# Recognizing an extended strand of a Pseudomonas fimbrial protein

An extended stretch of polypeptide poses a double chemical problem. Its backbone amides and carbonyls need hydrogen-bond partners to replace water, while its side chains, some oily and some polar, each need suitable surroundings. The target here, a fimbrial protein from Pseudomonas, offers such a stretch, together with nearby loops, to a minibinder of 69 residues.

Target sequence: MNRRRSSEPLALGLSLLLAALPRLGFGQENVQFHGRLIAPACTVGDQGQRLEVEFKSQIAIGKIDGENYRQQVPYQVDCEGQGGAGLVWRVKLTFKGIPADFDPKVLKTSVTGLGIKLRLGDEDFAVDQSRPVNLADLPRLEAVPVKESGVKLPNSLFSASASLMAELY

Starting binder: MIKLELYFKEKNRNIYREQIEKILELLKALKTELEKEGEYLILRIEFNVPAEDAKEYFDALGIEYDYTQ

Modelled complex:
């Protein structure tokens, strides 16, 4: 079993030659660069680019006033493939869903006259609205049932679903 | 003289504005041309900053690149 240890001198010689080369190429370099700008993709929660939110509850209908039964909706935003250091990506959240017939700003539910209003931070967050967010300090997302004025709702279970998306802008 | 062709989708132009502004500044661009090709924009930049410095700028700004000599 013979070891072959003759390969290292050539590698060292090449390194020394490169170190000895002067930097005479200033302004005389004939280089063509081809570059591409690629933005990261953003995801919301563990469900890819969309976070499905479901509400399944039996609620005392007489207490629906746009304040009672408020729930926090957990979410995360991750924008993969960060740009270089020092770049600040501008991110917006978009609430997607089917609007309620009685109010285009709130989410439709399985019960006619019952909707879900989202709040992002201290502000209402309408269906199809996009809002800028700070990835380092994500605002709290809350959901609260609302009802059509003057409508008598059944005492029943309800369901609703929506998508939350994060996009660069 | 060194040349850079920078490719990006036109619809995403606003997303990249800081990268573009910064690379033009760092390279001390001598000449720029913007060409539209379908859905893409090609920004052509000429500069005299040494190639090794330019590579550092591309890496710092997250610009994916290759080159020929």
């Amino acid at each position: 079993m013979n070891r072959r240890r003759s390969s290292e001198p050539l590698a060292l010689g090449l390194s020394l030659l490169l170190a000895a080369l002067p930097r005479l190429g200033f302004g005389q370099e004939n280089v063509q660069f081809h570059g591409r700008l690629i933005a990261p993709a953003c995801t919301v929660g563990d469900q890819g680019q969309r976070l499905e939110v479901e509400f399944k509850s039996q609620i005392a209908i007489g207490k629906i006033d746009g304040e009672n039964y408020r729930q926090q909706v957990p979410y995360q935003v991750d924008c993969e493939g960060q740009g270089g250091a020092g770049l600040v990506w501008r991110v917006k959240l978009t609430f997607k869903g089917i609007p309620a017939d009685f109010d285009p700003k709130v989410l439709k539910t399985s019960v006619t006259g019952l909707g879900i209003k989202l709040r992002l931070g201290d502000e209402d967050f309408a269906v199809d609205q996009s809002r800028p967010v700070n990835l380092a300090d994500l605002p709290r997302l809350e959901a609260v049932p609302v009802k059509e004025s003057g409508v008598k709702l059944p005492n029943s279970l309800f369901s609703a679903s929506a998508s939350l998306m994060a996009e660069l802008y | 003289m060194i040349k850079l062709e920078l490719y990006f989708k036109e619809k995403n132009r606003n997303i990249y504005r800081e990268q573009i502004e910064k690379i033009l500044e760092l390279l001390k661009a001598l000449k720029t041309e913007l060409e539209k090709e379908g859905e893409y924009l090609i920004l052509r930049i000429e500069f005299n900053v040494p190639a090794e410095d330019a590579k550092e700028y591309f890496d710092a700004l997250g610009i994916e690149y290759d080159y020929t000599q």

In the starting design, binder strands 1 and 4 pair with the backbone of the target segment from V31 to L37, and helices 1 and 2 add side-chain contacts. All structures and changes in binding described here are computed, not measured.

Each candidate is made from the parent, the best design so far, and its replacements are carried forward only if it improves on that parent. Target residues are labelled as such, and all others belong to the binder.

## 1. E5S+A51R

E5 pairs with the target backbone and hydrogen-bonds to target H34, while A51, in helix 2, rests against target F33. Once E5S+A51R is made, the predicted interaction is severely undermined, and no reliable bound arrangement emerges. Arginine may be too large and polar for the space beside the ring, although serine could share the blame.

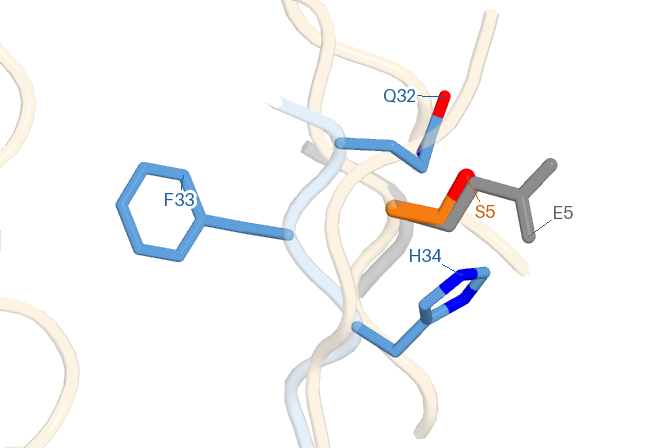
E5S laid onto the parent's pose near target Q32, F33 and H34, with the old side chain gray, the new one orange and target residues blue. The close-ups each come from a single predicted structure, whose polar contacts are dashed; only those that persist from model to model count as bonds in the text.

## 2. E18D+G62V

E18, in helix 1, grazes target V88 and R90, and loop residue G62 grazes target G83 and G84. The computed verdict on E18D+G62V is a probable gain in affinity, and this candidate becomes the parent. Both new residues remain peripheral, but Q19 now lies against target W89. The benefit may be indirect, perhaps through valine stiffening the loop, and neither replacement can be credited alone.

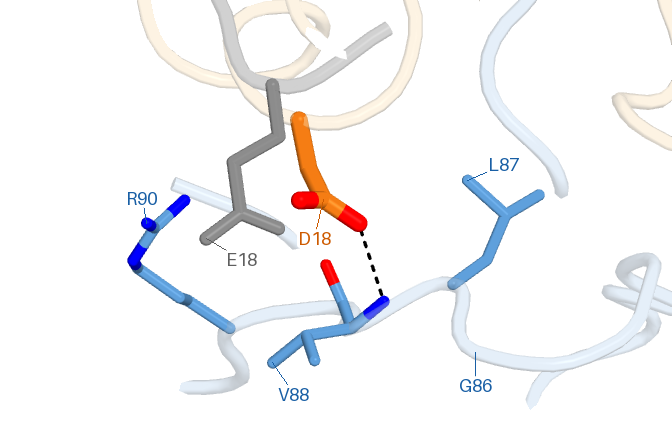
E18D beside target G86, L87, V88 and R90.

## 3. I2P+T68I

I2, in strand 1, contacts target E29, V31 and F33, while T68, in strand 4, pairs with the backbone of target Q32. For the I2P+T68I variant, the predicted strength of binding persists, and the parent stays. Both new residues only brush the target, while E5 gains a hydrogen bond to target Q32. This end of the interface appears to tolerate some loosening.

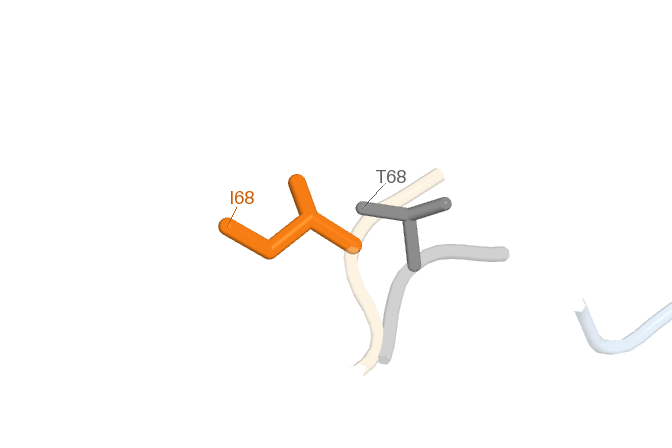
T68I, with the old binder laid onto the new pose and no target residue near enough to draw.

## 4. E5D+Y7N

E5 and Y7 pair strand 1 with target F33, G35 and L37, and E5 also engages target H34. The E5D+Y7N mutant is expected to bind much as the parent does and is set aside. The contacts with target H34 disappear, but the backbone hydrogen bonds survive, suggesting that these positions work mainly through their main chain.

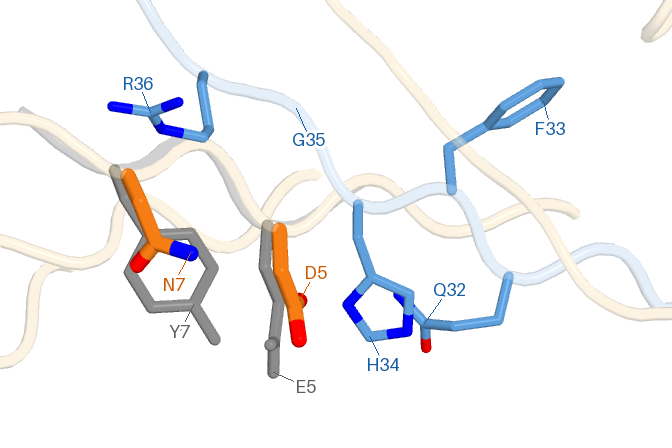
E5D+Y7N along target Q32 through R36.

## 5. E5T+L6V

E5 reaches target H34, and its neighbour L6 sits against target G35 and L37. In the model, E5T+L6V renders the binder about as sticky as before, so the parent is unchanged. T5 keeps its backbone pairing but releases target H34, while V6 preserves leucine's contacts. Y7 loses its pairing and Y16 its hydrogen bond to target L37, but Q19 and V62 gain bonds to the backbone of target I38, which may compensate.

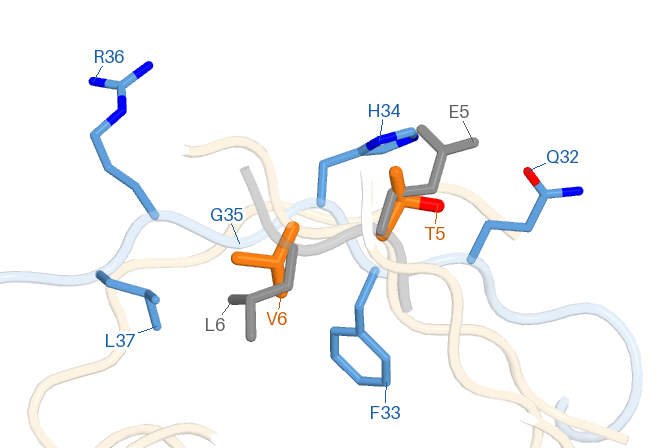
E5T+L6V along target Q32 through L37.

## 6. I2L+K3E

I2 covers target E29, V31 and F33, and K3 pairs with the backbone of the latter two. I2L+K3E is predicted to be binding-neutral and is not retained. L2 keeps only target V31, while E3 remains paired with target F33 and adds a hydrogen bond to target Q32. That bond may offset the lost contacts, and a positive charge at position 3 seems dispensable.

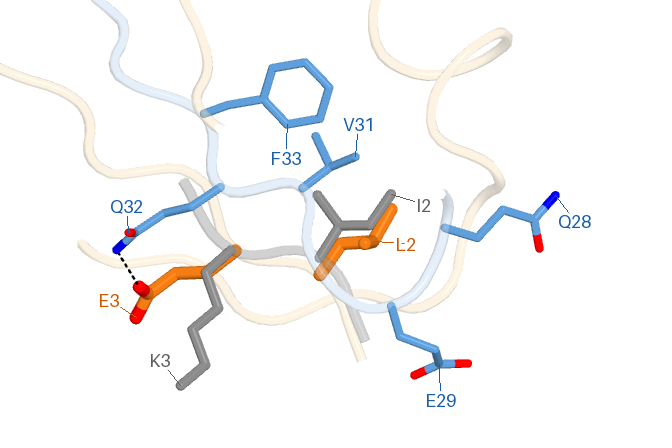
I2L+K3E near target E29, V31, Q32 and F33.

## 7. K3F+T68I

K3 bonds to the backbone of target V31 and F33, and T68 to that of target Q32 between them. Once K3F+T68I is made, the modelled interaction is badly undermined, leaving no dependable pose. Because T68I is tolerated in candidate 3, suspicion falls on a bulky ring at position 3, though the combination could be responsible.

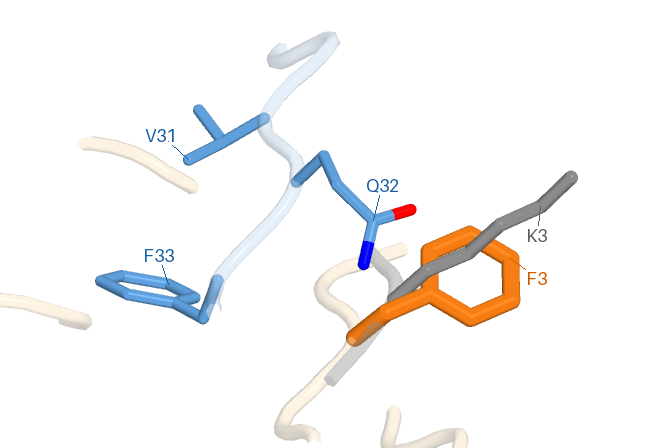
K3F laid onto the parent's pose beside target V31, Q32 and F33.

## 8. F8M+I15Q

F8, in strand 1, leans on target L37, and I15, in helix 1, nestles among target W89, L168 and Y169. The prediction for F8M+I15Q is a probable large loss in affinity. M8 still reaches target L37, but Q15 merely skims target A39 and L168, the binder shifts, and Q19 leaves target L87. A polar amide is probably a poor match for the hydrophobic patch that isoleucine covers.

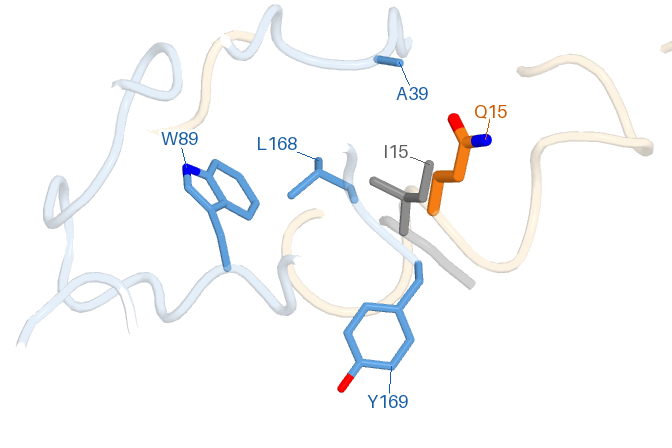
I15Q with target A39, W89, L168 and Y169.

## 9. I2L+D18E

I2 lies over target E29, V31 and F33, whereas D18 only grazes target L87 and V88. For the I2L+D18E variant, the computed strength of binding shrinks sharply, and the binder cannot be placed with confidence. The contacts do not explain this, since L2 is tolerated in candidate 6 and E18 is present in the starting design.

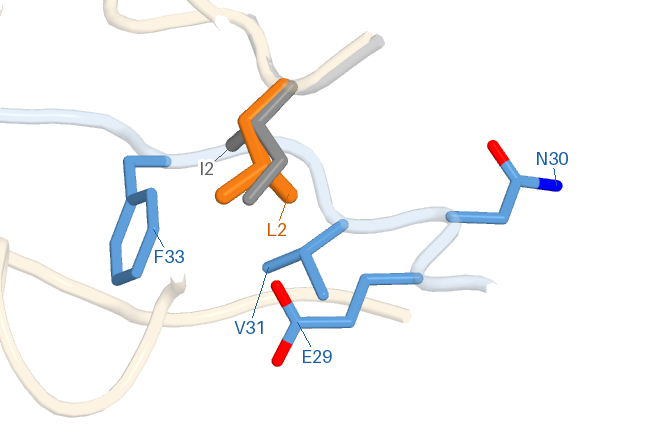
I2L laid onto the parent's pose near target E29, N30, V31 and F33.

## 10. Y7M+Y65S

Y7 pairs with the backbone of target G35 and L37, while Y65, in strand 4, presses on target F33. The Y7M+Y65S mutant is expected to bind far less avidly than the parent, and no credible complex forms. Position 7 accepts asparagine in candidate 4, so the likelier cause is that small, polar serine cannot cover the target's phenyl ring.

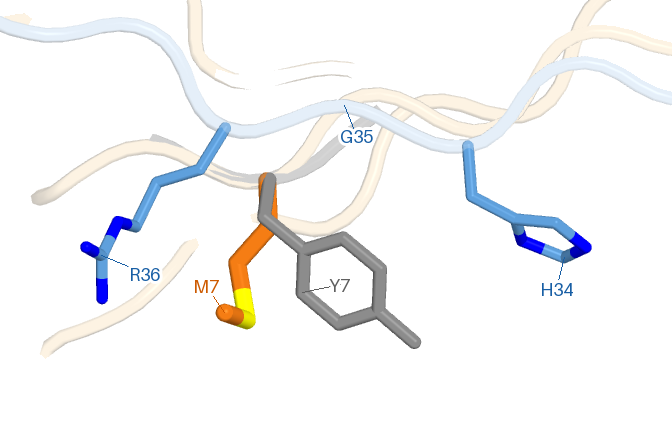
Y7M beside target H34, G35 and R36.

## 11. E5S+I15L

E5 engages target H34, and I15 touches target W89, L168 and Y169. As modelled, E5S+I15L renders the binder less sticky toward the target. S5 keeps only its backbone pairing and L15 loses target W89, although Q19 and V62 gain bonds to target I38. Losing target H34 is tolerated in candidates 4 and 5, which hints that side-chain shape matters at position 15.

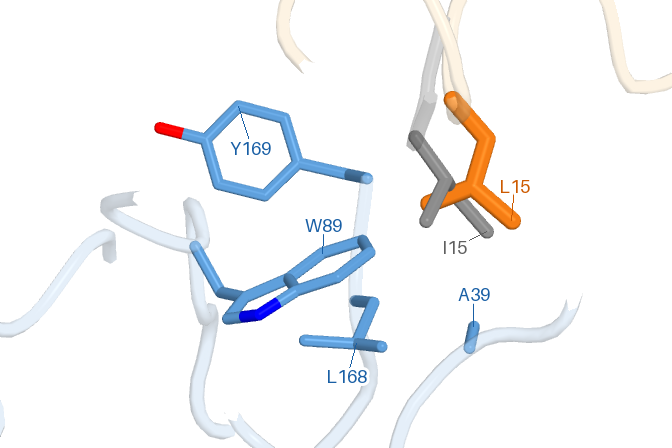
I15L with target A39, W89, L168 and Y169.

## 12. Q19R+A60E

Q19, in helix 1, rests on target L87 and W89, and A60, in helix 2, brushes target G84 and A85. Q19R+A60E is a large predicted loss for binding, with no trustworthy pose to inspect. Both replacements bring charge to uncharged parts of the target, where shedding water may cost more than contact repays.

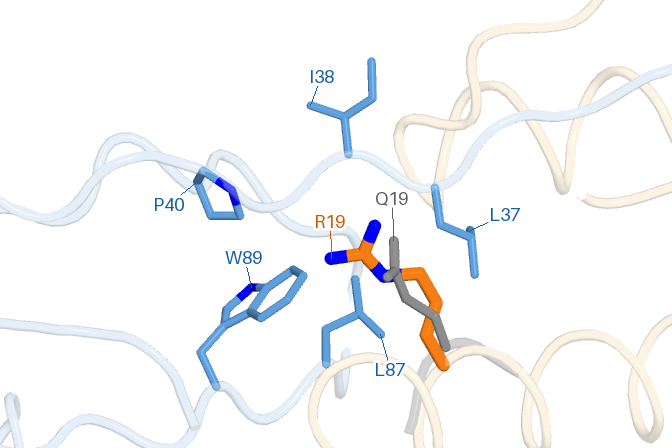
Q19R laid onto the parent's pose among target L37, I38, P40, L87 and W89.

## 13. V62L+I63Q

V62 lightly touches target G83 and G84, and I63, in strand 4, meets target L37. Once V62L+I63Q is made, the predicted interaction is greatly weakened. L62 now skims target G35 and L37, Q63 lies against target I38, and I15 loses target W89. The changed partners suggest that this segment settles differently, perhaps because glutamine suits the nonpolar surroundings poorly.

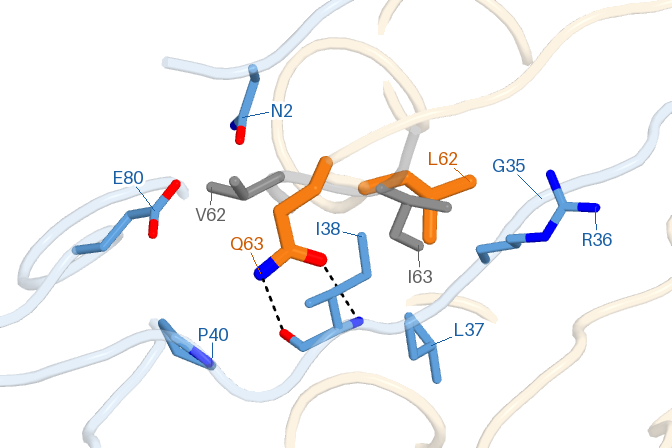
V62L+I63Q near target G35, R36, L37 and I38, with the old binder laid onto the new pose.

## 14. Y16I+P50N

Y16, in helix 1, spreads across target L37, I38 and A39 and hydrogen-bonds to their backbone at both ends, while loop residue P50 scarcely reaches target E29. The computed reading of Y16I+P50N is a probable steep loss in affinity. I16 retains only target L37, and N50 makes no lasting contact. The binder shifts, separating I15 from target W89 and Q19 from target L87. Loss of tyrosine's broad ring and hydroxyl is the more plausible cause.

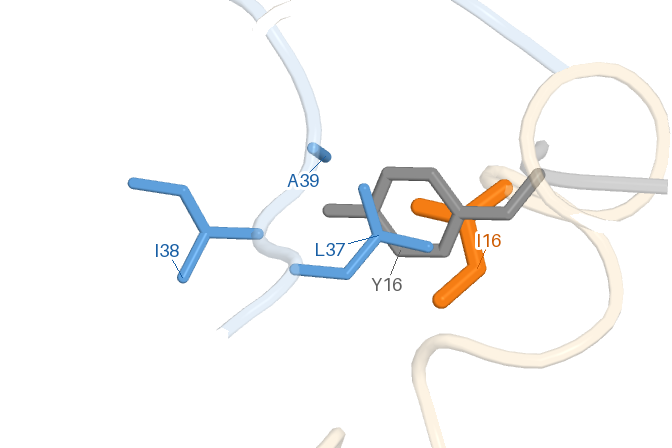
Y16I against target L37, I38 and A39.

## 15. Y65L+T68I

Y65 contacts target F33, and T68 pairs with the backbone of target Q32. For the Y65L+T68I variant, the predicted strength of binding grows, and it becomes the parent. L65 and I68 both press on target F33. V62 gains packing and backbone pairing with target I38, and A60 settles on target G84, while L61, I63 and Y67 give up target L87, L37 and V31, respectively.

The aliphatic side chains may enclose the phenyl ring more snugly. T68I brings no predicted gain with its partners in candidates 3 and 7, so any benefit from it seems to depend on context.

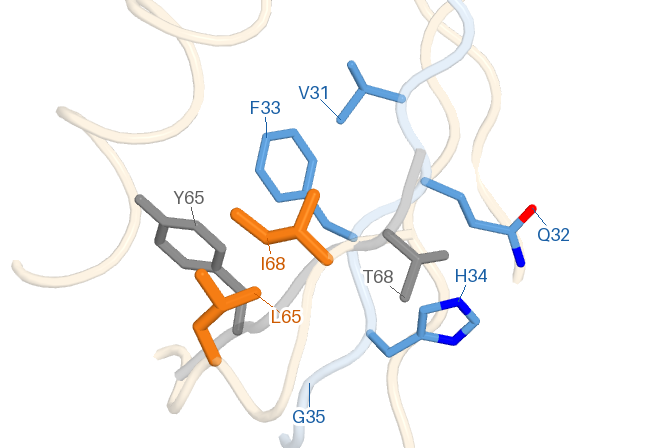
Y65L+T68I along target V31 through G35.

## 16. Q19R+A60M

In the new parent, Q19 touches target L37, L87 and W89, and A60 lies against target G84 and bonds to its backbone. The Q19R+A60M mutant is predicted to bind far less avidly. R19 keeps glutamine's partners and adds target P40 and a hydrogen bond to target I38. However, M60 moves to target A85, and V62 loses its bond to target I38 and its contact with target W89. As in candidate 12, burying arginine or enlarging residue 60 may be costly, but the effects cannot be separated.

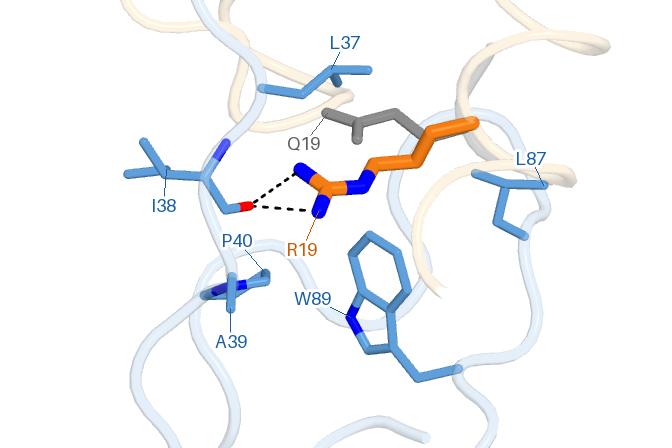
Q19R among target L37, I38, A39, P40, L87 and W89.

## 17. R17M+E64D

R17, in helix 1, lies against the like-charged target R90 and bonds to the backbone of target Y169. E64, in strand 4, holds target R36 by backbone pairing and a salt bridge, and touches target I38. In the prediction, R17M+E64D renders the binder much less sticky, with no well-defined pose. Any relief of repulsion is apparently outweighed, perhaps because methionine lacks arginine's hydrogen-bond donors or because aspartate has too short a reach.

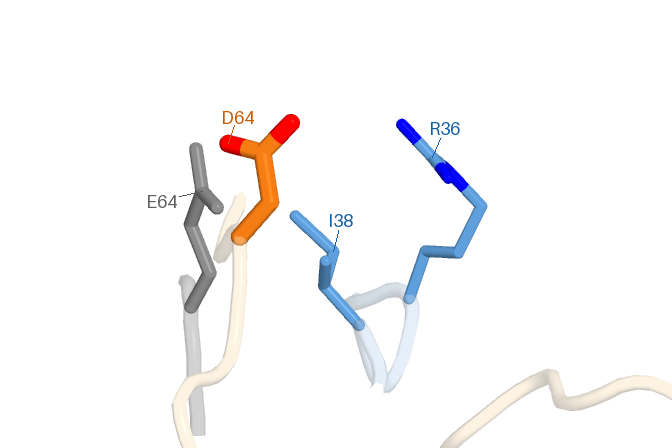
E64D beside target R36 and I38.

## 18. E64P+D66E

E64 and D66 both form salt bridges with target R36 and pair with the backbone of target R36 and H34, respectively. E64P+D66E is a large computed loss for binding. E66 keeps its bridge and both residues keep backbone bonds, but P64 loses glutamate's bridge and packing, and the binder shifts. Proline, with neither a charge nor a backbone NH, is the likelier source of trouble in this strand.

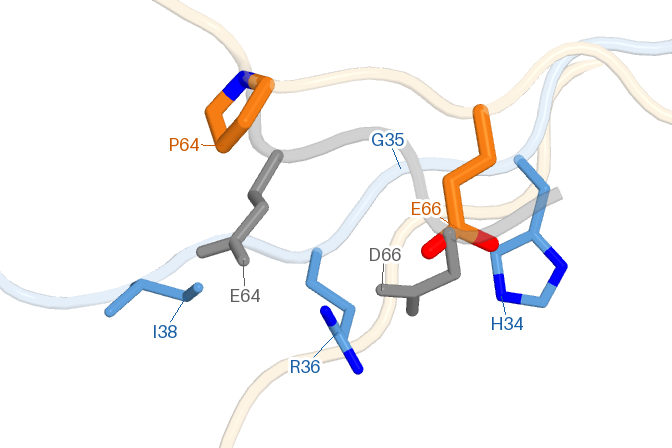
E64P+D66E near target H34, G35, R36 and I38.

## What the target wants from a binder

The best design is candidate 15, which carries E18D+G62V+Y65L+T68I. It is predicted to bind far better than the starting design, through a confidently modelled interface.

Final binder: MIKLELYFKEKNRNIYRDQIEKILELLKALKTELEKEGEYLILRIEFNVPAEDAKEYFDALVIELDYIQ

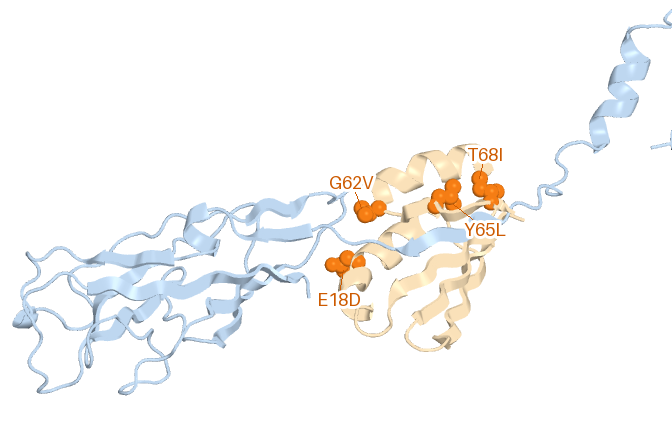
The whole final complex, with the target pale blue, the binder pale orange and the side chains that differ from the start as orange spheres.

The predictions favor a binder that pairs with the target strand along both edges, through K3, E5 and Y7 on one side and V62, E64, D66, Y67 and Q69 on the other. They also favor nonpolar cover for its oily side chains: I2, L4, A51, F58, L65 and I68 around target F33, and L6, F8 and I20 around target L37. In helix 1, the preferred residues appear to be isoleucine at 15 against target L168 and Y169, tyrosine at 16 for both packing and hydrogen bonding, and neutral glutamine at 19. Acidic residues complement the target's arginines, with E64 and D66 at target R36 and D18 at target R90.

Positions 2, 3, 5, 6 and 7 accept some variation with little predicted change. Although the evidence comes from paired replacements, the predictions argue against polar residues at 15, 63 and 65, larger or charged ones at 19, 51 and 60, an aromatic ring at 3, and giving up Y16 or E64.